A cysteine in a short turn, with a second cysteine three positions further along, is the landmark of this binding site. The target is a heavy-metal-associated domain-containing protein from unclassified Thiobacillus, and in this family such a cysteine pair typically grips a metal ion. The binder is an antibody Fv, made of a heavy-chain and a light-chain variable domain. Structures and verdicts alike are computed, a prediction model's view of the interface and not a lab result.

Target sequence: MTKLIRFQVIGEERMHCASCEARVVLGLRRLPGVRDVHASAQTQQISVSVDSGPVTSEQLQEKLLELGYRAEPVARDH

Starting binder: VH: DVQLQESGPSLVKPSQTLSLTCSVTGDSITNGAWSWIRKFPGNRLEYMGFVNWDGYTDYNPSLKSRISITRDTSKNQYYLDLNSVTTEDTATYYCANDKLSYWGQGTLVTVSA VL: DIVLTQSPATLSVTPGNSVSLSCRASQSVDLLLHWYQQKSHESPRLLIKYASELVSGIPSRFSGSGSGTDFTLSINSVETEDFGMYFCQQGWSDISTFGGGTKLEIK

Predicted structure:
Amino acid sequence: MTKLIRFQVIGEERMHCASCEARVVLGLRRLPGVRDVHASAQTQQISVSVDSGPVTSEQLQEKLLELGYRAEPVARDH
Amino acid sequence: DVQLQESGPSLVKPSQTLSLTCSVTGDSITNGAWSWIRKFPGNRLEYMGFVNWDGYTDYNPSLKSRISITRDTSKNQYYLDLNSVTTEDTATYYCANDKLSYWGQGTLVTVSA
Amino acid sequence: DIVLTQSPATLSVTPGNSVSLSCRASQSVDLLLHWYQQKSHESPRLLIKYASELVSGIPSRFSGSGSGTDFTLSINSVETEDFGMYFCQQGWSDISTFGGGTKLEIK
Repeated sequence: MTKLIRFQVIGEERMHCASCEARVVLGLRRLPGVRDVHASAQTQQISVSVDSGPVTSEQLQEKLLELGYRAEPVARDH
Repeated sequence: DVQLQESGPSLVKPSQTLSLTCSVTGDSITNGAWSWIRKFPGNRLEYMGFVNWDGYTDYNPSLKSRISITRDTSKNQYYLDLNSVTTEDTATYYCANDKLSYWGQGTLVTVSA
Repeated sequence: DIVLTQSPATLSVTPGNSVSLSCRASQSVDLLLHWYQQKSHESPRLLIKYASELVSGIPSRFSGSGSGTDFTLSINSVETEDFGMYFCQQGWSDISTFGGGTKLEIK
């Protein structure tokens, strides 16, 4: 069973191109329990599919900050 | 199907500005980011910079004082301006999407007195 | 800058034989290493993305491997149409870099 956790990049540092998206995707996919990541530089949204493992939205948020992006969780989507 | 095509002069004099146009068909330039790359004699490729859907630009540091990439979304075109050229700027210039999966045909620009 | 060093600079091969081309990065680029072919008077053609993903329409005799700093492009049973230049490109940096190229030529 997977959960979807979504973030909005809100800081001054934004994703601007495909390289930025790829770094976010690869960085988050290294965390245990992450199944899939989608990142959009056009919308500044990041979607993370996680298994019922220990990874939390706070851990994902911390990883995004290590990658240079301040991001906040957003309301769950369909 | 995305297609890119470079246009502009093939000869530029030293100290002048090299100006090129990339015309994009098959997609809107507001749907992505768009790059300029050049290939020197001797087969060395250099990524020059990009402009994205918001007009954000980033440039190769070796060119940052001389390069400008702009766009006109109404014409679906983006542009390269390279100031103060020297003979070392002689190269084939390509436009491409930011993933470098679609390339123009390339245009040779010679810098010579 | 992330420097990509390709070796060998020139590789001479008889059609039908297999070859491997090397690309070494000065720092990790994870899987963000891509391979291009460029024949005379043509634009670069993307062959392999993300180190090992074959691009649609590219013959299956091409394959890629590696991660981090060491990458290989392999061509199984080279055909005459394969001769030309091969470049690696890293997509880790916002401002990408290319390797110096390997020229594949007929022996």

Residues are numbered sequentially along each chain, not by an antibody scheme. The landmark is the target's Cys17, with His16 before it and Cys20 after it. Around them lie Glu13, the helix running through Ala18, Ala22, Arg23, Leu26 and Arg30, and a separate loop with Ala41 and Gln42. In the starting model, the second heavy-chain loop covers His16 and Cys17, the third heavy-chain loop meets Ala18, and the light chain lies along the helix. This design is the first reference. Each mutant below is compared with the reference of its moment, and replaces it only if predicted to be better.

Begin in the first light-chain loop. Would you expect light-chain p.Leu32Phe to leave the target bound more firmly than the reference does? No, far less firmly, by the prediction, so the reference stays. Leu32 packs against the target's Ala22 and Leu26. With phenylalanine, the model finds no placement it can trust, so there are no new contacts to read. One plausible reason is size: the ring is bulkier than leucine, and the space facing the helix may not accommodate it.

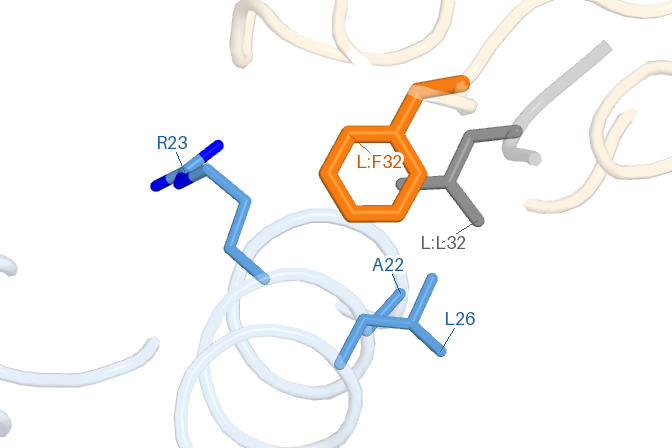
Light-chain p.Leu32Phe near the target's Ala22, Arg23 and Leu26, with the old side chain in gray, the new one in orange and the target's residues in blue. Dashes in these pictures mark polar contacts in a single prediction; the discussion ignores those that don't recur across predictions.

Now the first heavy-chain loop. How would you rate heavy-chain p.Asn31Ile as a modification to the binder's binding? Beneficial, most likely, and the edit is carried forward into a new reference. Residue 31 sits at the fringe of the interface, only grazing the target's Gln42 before and after. What changes is next door, where the backbone of heavy-chain Gly32 gains a hydrogen bond to Gln42. Perhaps a large nonpolar side chain suits this loop better than a polar one, though the direct contacts say little about why.

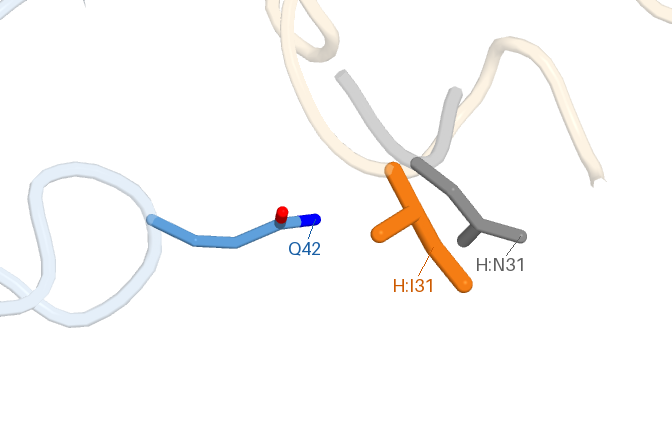
Heavy-chain p.Asn31Ile beside the target's Gln42.

The second heavy-chain loop holds a tryptophan. In which direction does heavy-chain p.Trp53Phe move binding to the target? Upward: binding is predicted to improve, and this edit too joins the reference. Trp53 packs on the target's His16, Ala41 and Gln42, while Phe53 keeps only Ala41 and Gln42. Losing a contact doesn't explain a gain, so the contacts leave this result open. All they show is that a smaller aromatic ring can still cover the Ala41 and Gln42 loop.

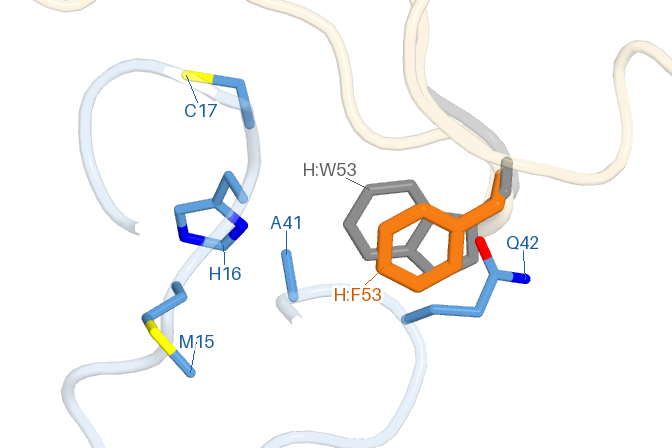
Heavy-chain p.Trp53Phe with the target's Met15, His16, Cys17, Ala41 and Gln42.

Go back to the first heavy-chain loop, one position further along. Does heavy-chain p.Gly32Gln hold the target more firmly than the reference? No, much less firmly, according to the model, and the edit is dropped. Gly32 uses its backbone to hydrogen-bond the target's Gln42. Gln32 makes no steady contact, and the matching backbone bond from heavy-chain Thr30 goes too, as does the packing of light-chain Asp94 on Cys17. Glycine has no side chain, so a long polar one probably crowds a spot where the backbone needs to come close.

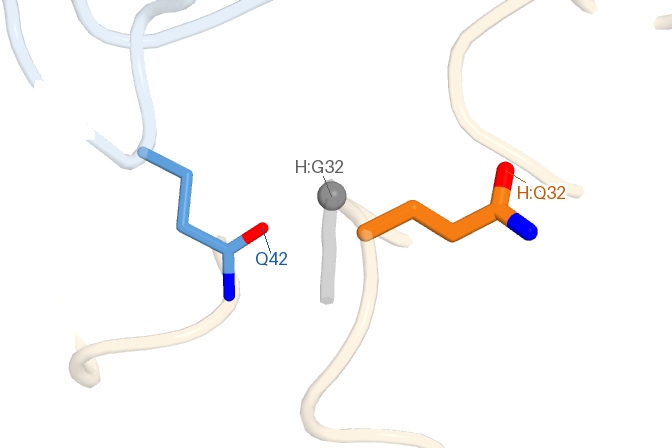
Heavy-chain p.Gly32Gln beside the target's Gln42.

In the third light-chain loop, an acid can be exchanged for a base. What rating would you give light-chain p.Asp94Arg? Beneficial, most likely, and it is carried forward. In the reference, Asp94 packs on the target's Cys17 and pairs in a salt bridge with Arg23. Arg94 gives up that pairing for one with the target's Glu13, and packs on His16, Cys17 and Cys20, while its backbone hydrogen-bonds Ser19. The likely reason is that the longer side chain reaches more of the cysteine turn while its positive charge finds an acidic partner.

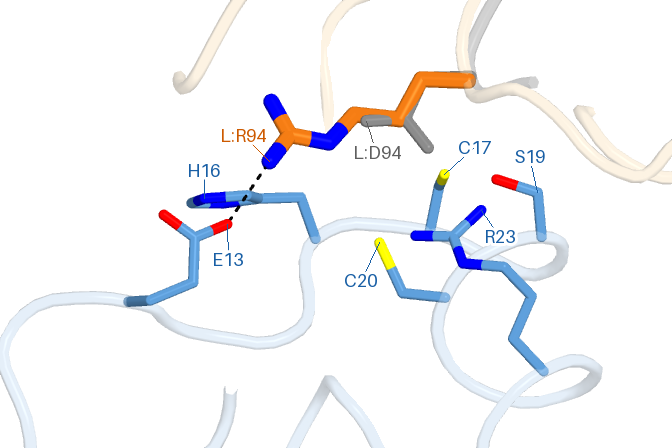
Light-chain p.Asp94Arg among the target's Glu13, His16, Cys17, Ser19, Cys20 and Arg23.

Next is a tyrosine at the second heavy-chain loop. Which way does heavy-chain p.Tyr56Pro shift binding? Downward, and steeply, in the prediction, so the reference is unchanged. Tyr56 packs on the target's His16, and Pro56 touches nothing steadily. Other contacts vanish with it: the hydrogen bond from the heavy-chain Asp98 side chain to the backbone of Ala18, the packing of heavy-chain Lys99 on Ala18, and the salt bridge between light-chain Arg94 and Glu13. Proline lacks an aromatic ring to lay against the histidine, which may be what matters.

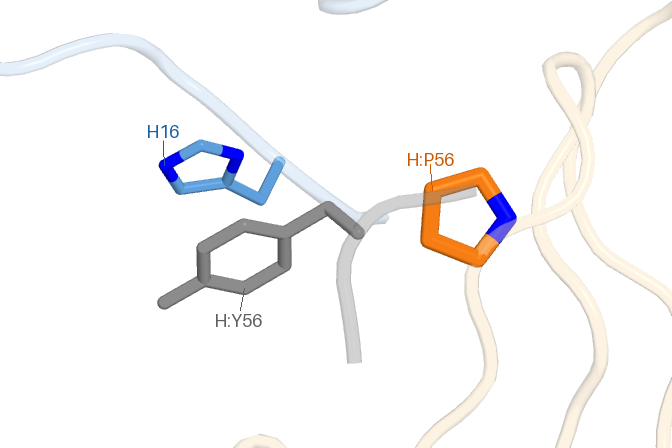
Heavy-chain p.Tyr56Pro near the target's His16.

Suppose the same position carries a charge. Is the target held more firmly with heavy-chain p.Tyr56Lys? No, far less firmly, the model suggests, and the edit is not kept. The packing on His16 disappears, along with the same Ala18 and Glu13 contacts that the proline mutant loses. New ones form elsewhere: heavy-chain Lys99 pairs with the target's Glu21, and light-chain Glu53 with Arg29, while heavy-chain Asp98 comes close to Glu21, acid facing acid. The antibody seems to have settled differently on the target. Lysine is long but not aromatic, so it probably can't stand in for tyrosine.

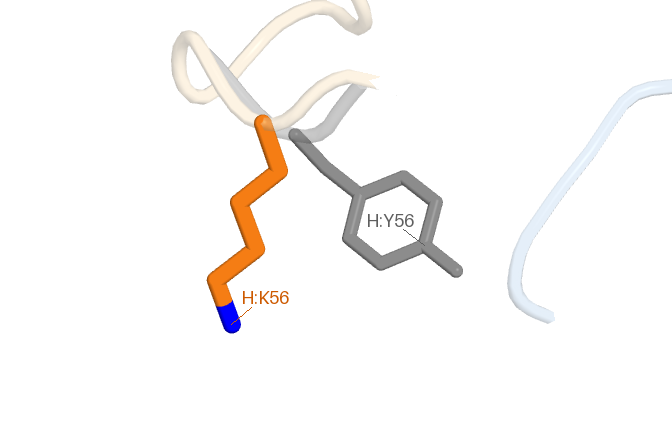
Heavy-chain p.Tyr56Lys, with the old binder laid onto the new pose and no target residue close enough to be drawn.

Heavy-chain residue 31 is now isoleucine. How does heavy-chain p.Ile31Ala rate? Harmful, most likely, though not drastically so, and the reference keeps its isoleucine. Both side chains only skim the target's Gln42. The backbone hydrogen bond from heavy-chain Gly32 to Gln42 is lost, as is the one from light-chain Arg94 to Ser19. Alanine is nonpolar but small, so bulk may be part of what isoleucine offers here.

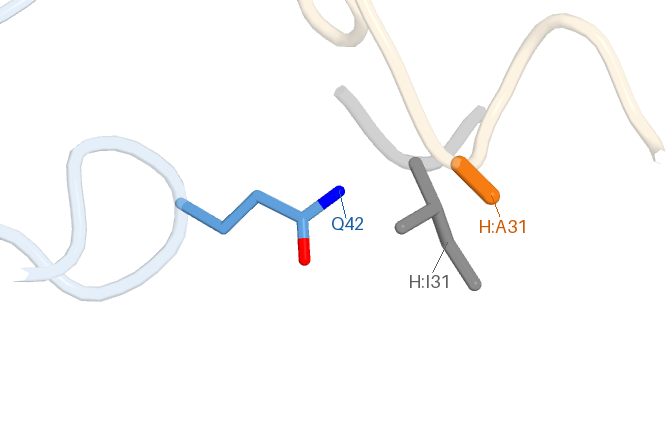
Heavy-chain p.Ile31Ala beside the target's Gln42.

What if tyrosine loses only its hydroxyl? Indicate the direction for heavy-chain p.Tyr56Phe. No directional change is predicted, and the reference stands as it was. Phe56 packs on the target's His16 just as Tyr56 does. The simplest inference is that the aromatic ring does the work and the hydroxyl adds little.

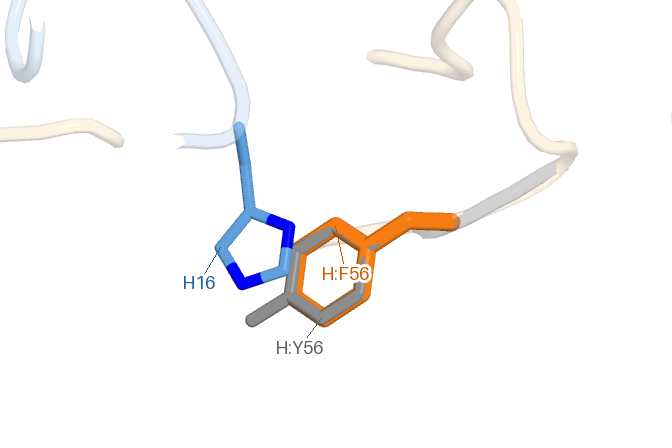
Heavy-chain p.Tyr56Phe near the target's His16.

The opposite exchange keeps a hydroxyl and removes the ring. Would heavy-chain p.Tyr56Ser grip the target more firmly than the reference? No, much less firmly, by the model's estimate, so it is set aside. Ser56 has no steady contact with the target. The bonds and packing at Ala18 and the salt bridge to Glu13 are gone, while heavy-chain Asp98 nears Glu21, light-chain Glu53 pairs with Arg29, and the backbone of light-chain Trp92 bonds to Ser19. These new contacts don't appear to make up for the loss of a large ring against His16.

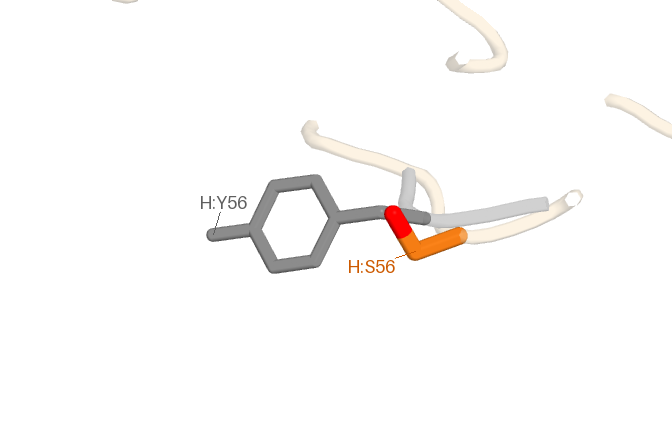
Heavy-chain p.Tyr56Ser, with the old binder laid onto the new pose and no target residue close enough to be drawn.

Return to the light chain's arginine. How would you rate light-chain p.Arg94Ile? Harmful, most likely, and the arginine stays. Ile94 still packs on the target's Cys20, but the salt bridge to Glu13, the packing on His16 and Cys17, and its backbone bond to Ser19 are all lost. The backbones of light-chain Gly91 and Trp92 now bond to Ser19 instead. Isoleucine is greasy enough for a cysteine but has no charge to offer Glu13, a likely part of the cost.

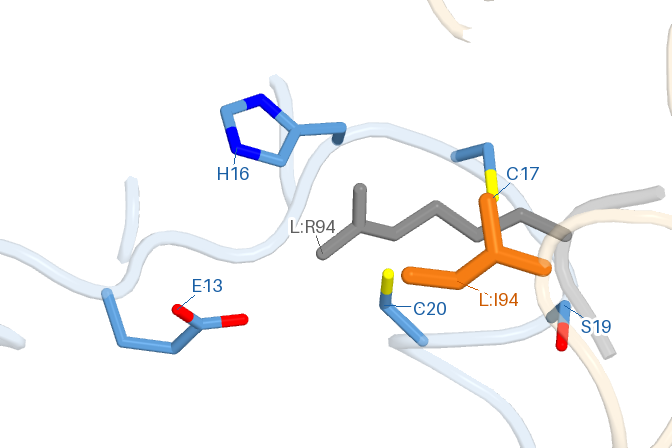
Light-chain p.Arg94Ile among the target's Glu13, His16, Cys17, Ser19 and Cys20.

In the first light-chain loop, a leucine could become a small polar residue. Which way does light-chain p.Leu31Ser move binding? Neither way: the prediction shows no clear change, and the edit isn't adopted. Leu31 packs on the target's Leu26, and Ser31 only just reaches it. That contact therefore seems to contribute little, perhaps because it is easily spared.

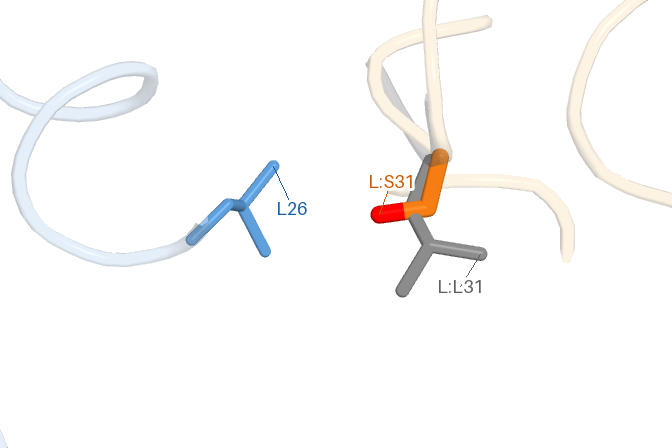
Light-chain p.Leu31Ser near the target's Leu26.

Heavy-chain Phe50 lies beneath the cysteine turn. Does heavy-chain p.Phe50Arg bind more firmly than the reference? No, far less firmly, the prediction says, and phenylalanine is retained. Phe50 packs on the target's His16 and Cys17, whereas Arg50 keeps only Cys17. Light-chain Arg94 loses its packing on Cys17 and Cys20 and its backbone bond to Ser19. Heavy-chain Asp98 now packs on Cys17, and the backbones of light-chain Gly91 and Trp92 bond to Ser19. A charged side chain is probably a poor replacement for a nonpolar ring here.

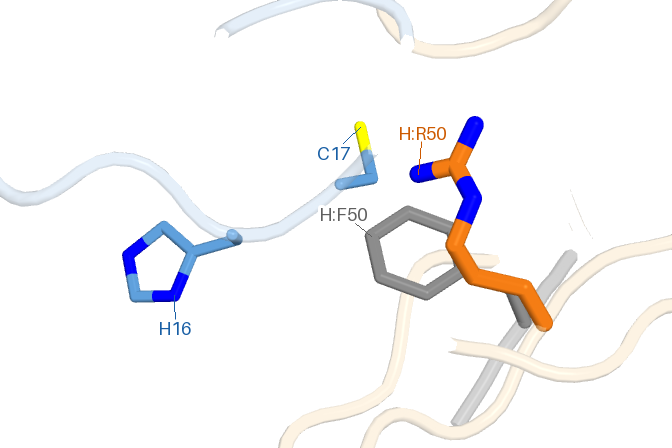
Heavy-chain p.Phe50Arg with the target's His16 and Cys17.

Glycine is also found in the third light-chain loop. What rating suits light-chain p.Gly91Leu? Harmful, most likely, so the reference is kept. Gly91 only brushes the target's Ser19, whereas the backbone of Leu91 hydrogen-bonds it, and light-chain Leu32 newly packs on Arg23. In exchange, light-chain Arg94 loses its own backbone bond to Ser19. The contacts roughly balance and don't explain the decline; added bulk in the loop is one possibility.

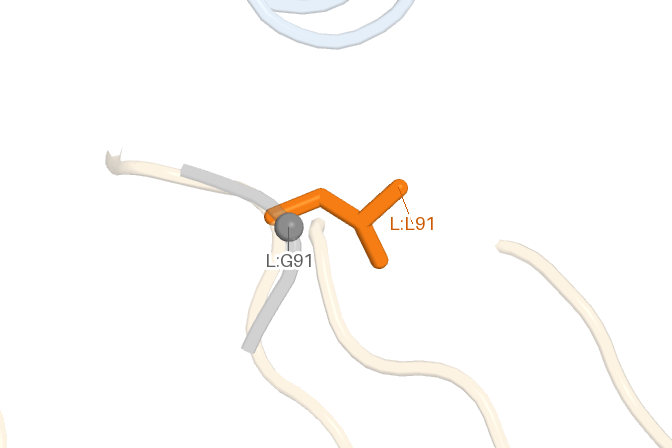
Light-chain p.Gly91Leu, with no target residue close enough to be drawn.

Finally, consider light-chain p.Arg94Val: in which direction does binding go? Downward, in the prediction, and arginine remains. Val94 packs only on the target's Cys17, without the salt bridge to Glu13, the packing on His16 and Cys20, or the backbone bond to Ser19. A short, uncharged side chain likely reaches too little of this surface.

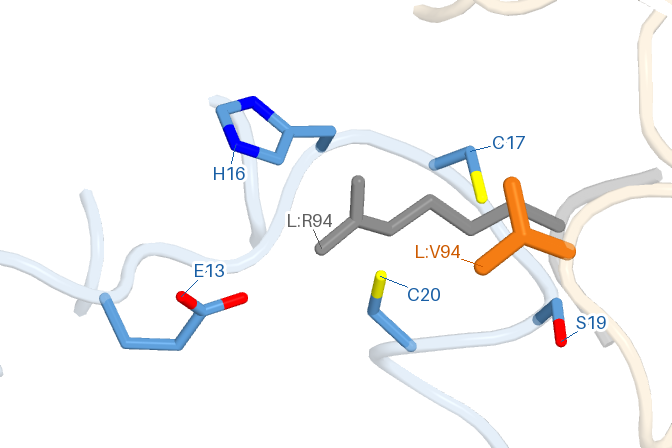
Light-chain p.Arg94Val among the target's Glu13, His16, Cys17, Ser19 and Cys20.

The overall best is thus the start plus heavy-chain p.Asn31Ile + heavy-chain p.Trp53Phe + light-chain p.Asp94Arg, predicted to bind far better than the starting design.

Final binder: VH: DVQLQESGPSLVKPSQTLSLTCSVTGDSITIGAWSWIRKFPGNRLEYMGFVNFDGYTDYNPSLKSRISITRDTSKNQYYLDLNSVTTEDTATYYCANDKLSYWGQGTLVTVSA VL: DIVLTQSPATLSVTPGNSVSLSCRASQSVDLLLHWYQQKSHESPRLLIKYASELVSGIPSRFSGSGSGTDFTLSINSVETEDFGMYFCQQGWSRISTFGGGTKLEIK

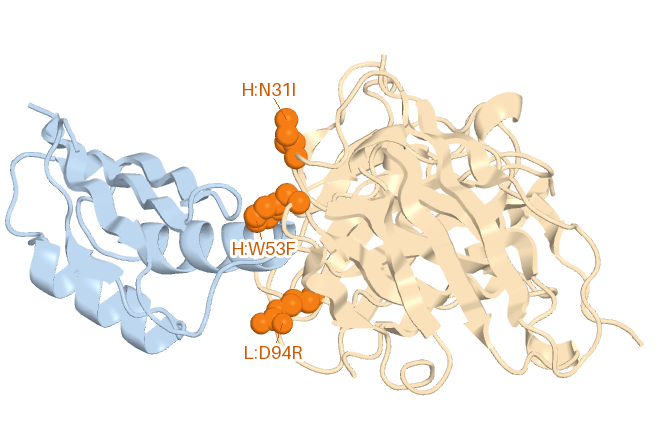
The whole final complex, with the target in pale blue, the binder in pale orange and the side chains that differ from the start as orange spheres.

What does this target want from a binder? The predictions favor aromatic rings around His16 and Cys17. At heavy-chain 56, tyrosine and phenylalanine do equally well, while proline, lysine and serine all fare far worse. At heavy-chain 50, keep phenylalanine and avoid arginine. At heavy-chain 53, phenylalanine is favored over tryptophan against Ala41 and Gln42, for reasons the contacts don't reveal.

At light-chain 94, a long, positively charged side chain is favored: arginine meets Glu13 and the cysteine turn, and aspartate, isoleucine and valine all rank below it. At heavy-chain 31, the large nonpolar isoleucine is preferred to asparagine and alanine, although it hardly touches the target. Glycine is the safer choice at heavy-chain 32, where the backbone meets Gln42, and at light-chain 91; only one replacement was tried at each. Light-chain 32 favors leucine over the bulkier phenylalanine, while light-chain 31 tolerates serine as well as leucine. Heavy-chain Asn52, Asp98 and Lys99 and light-chain Asp30 and Trp92 also contact the target in the final model, but none was varied, so their importance remains untested.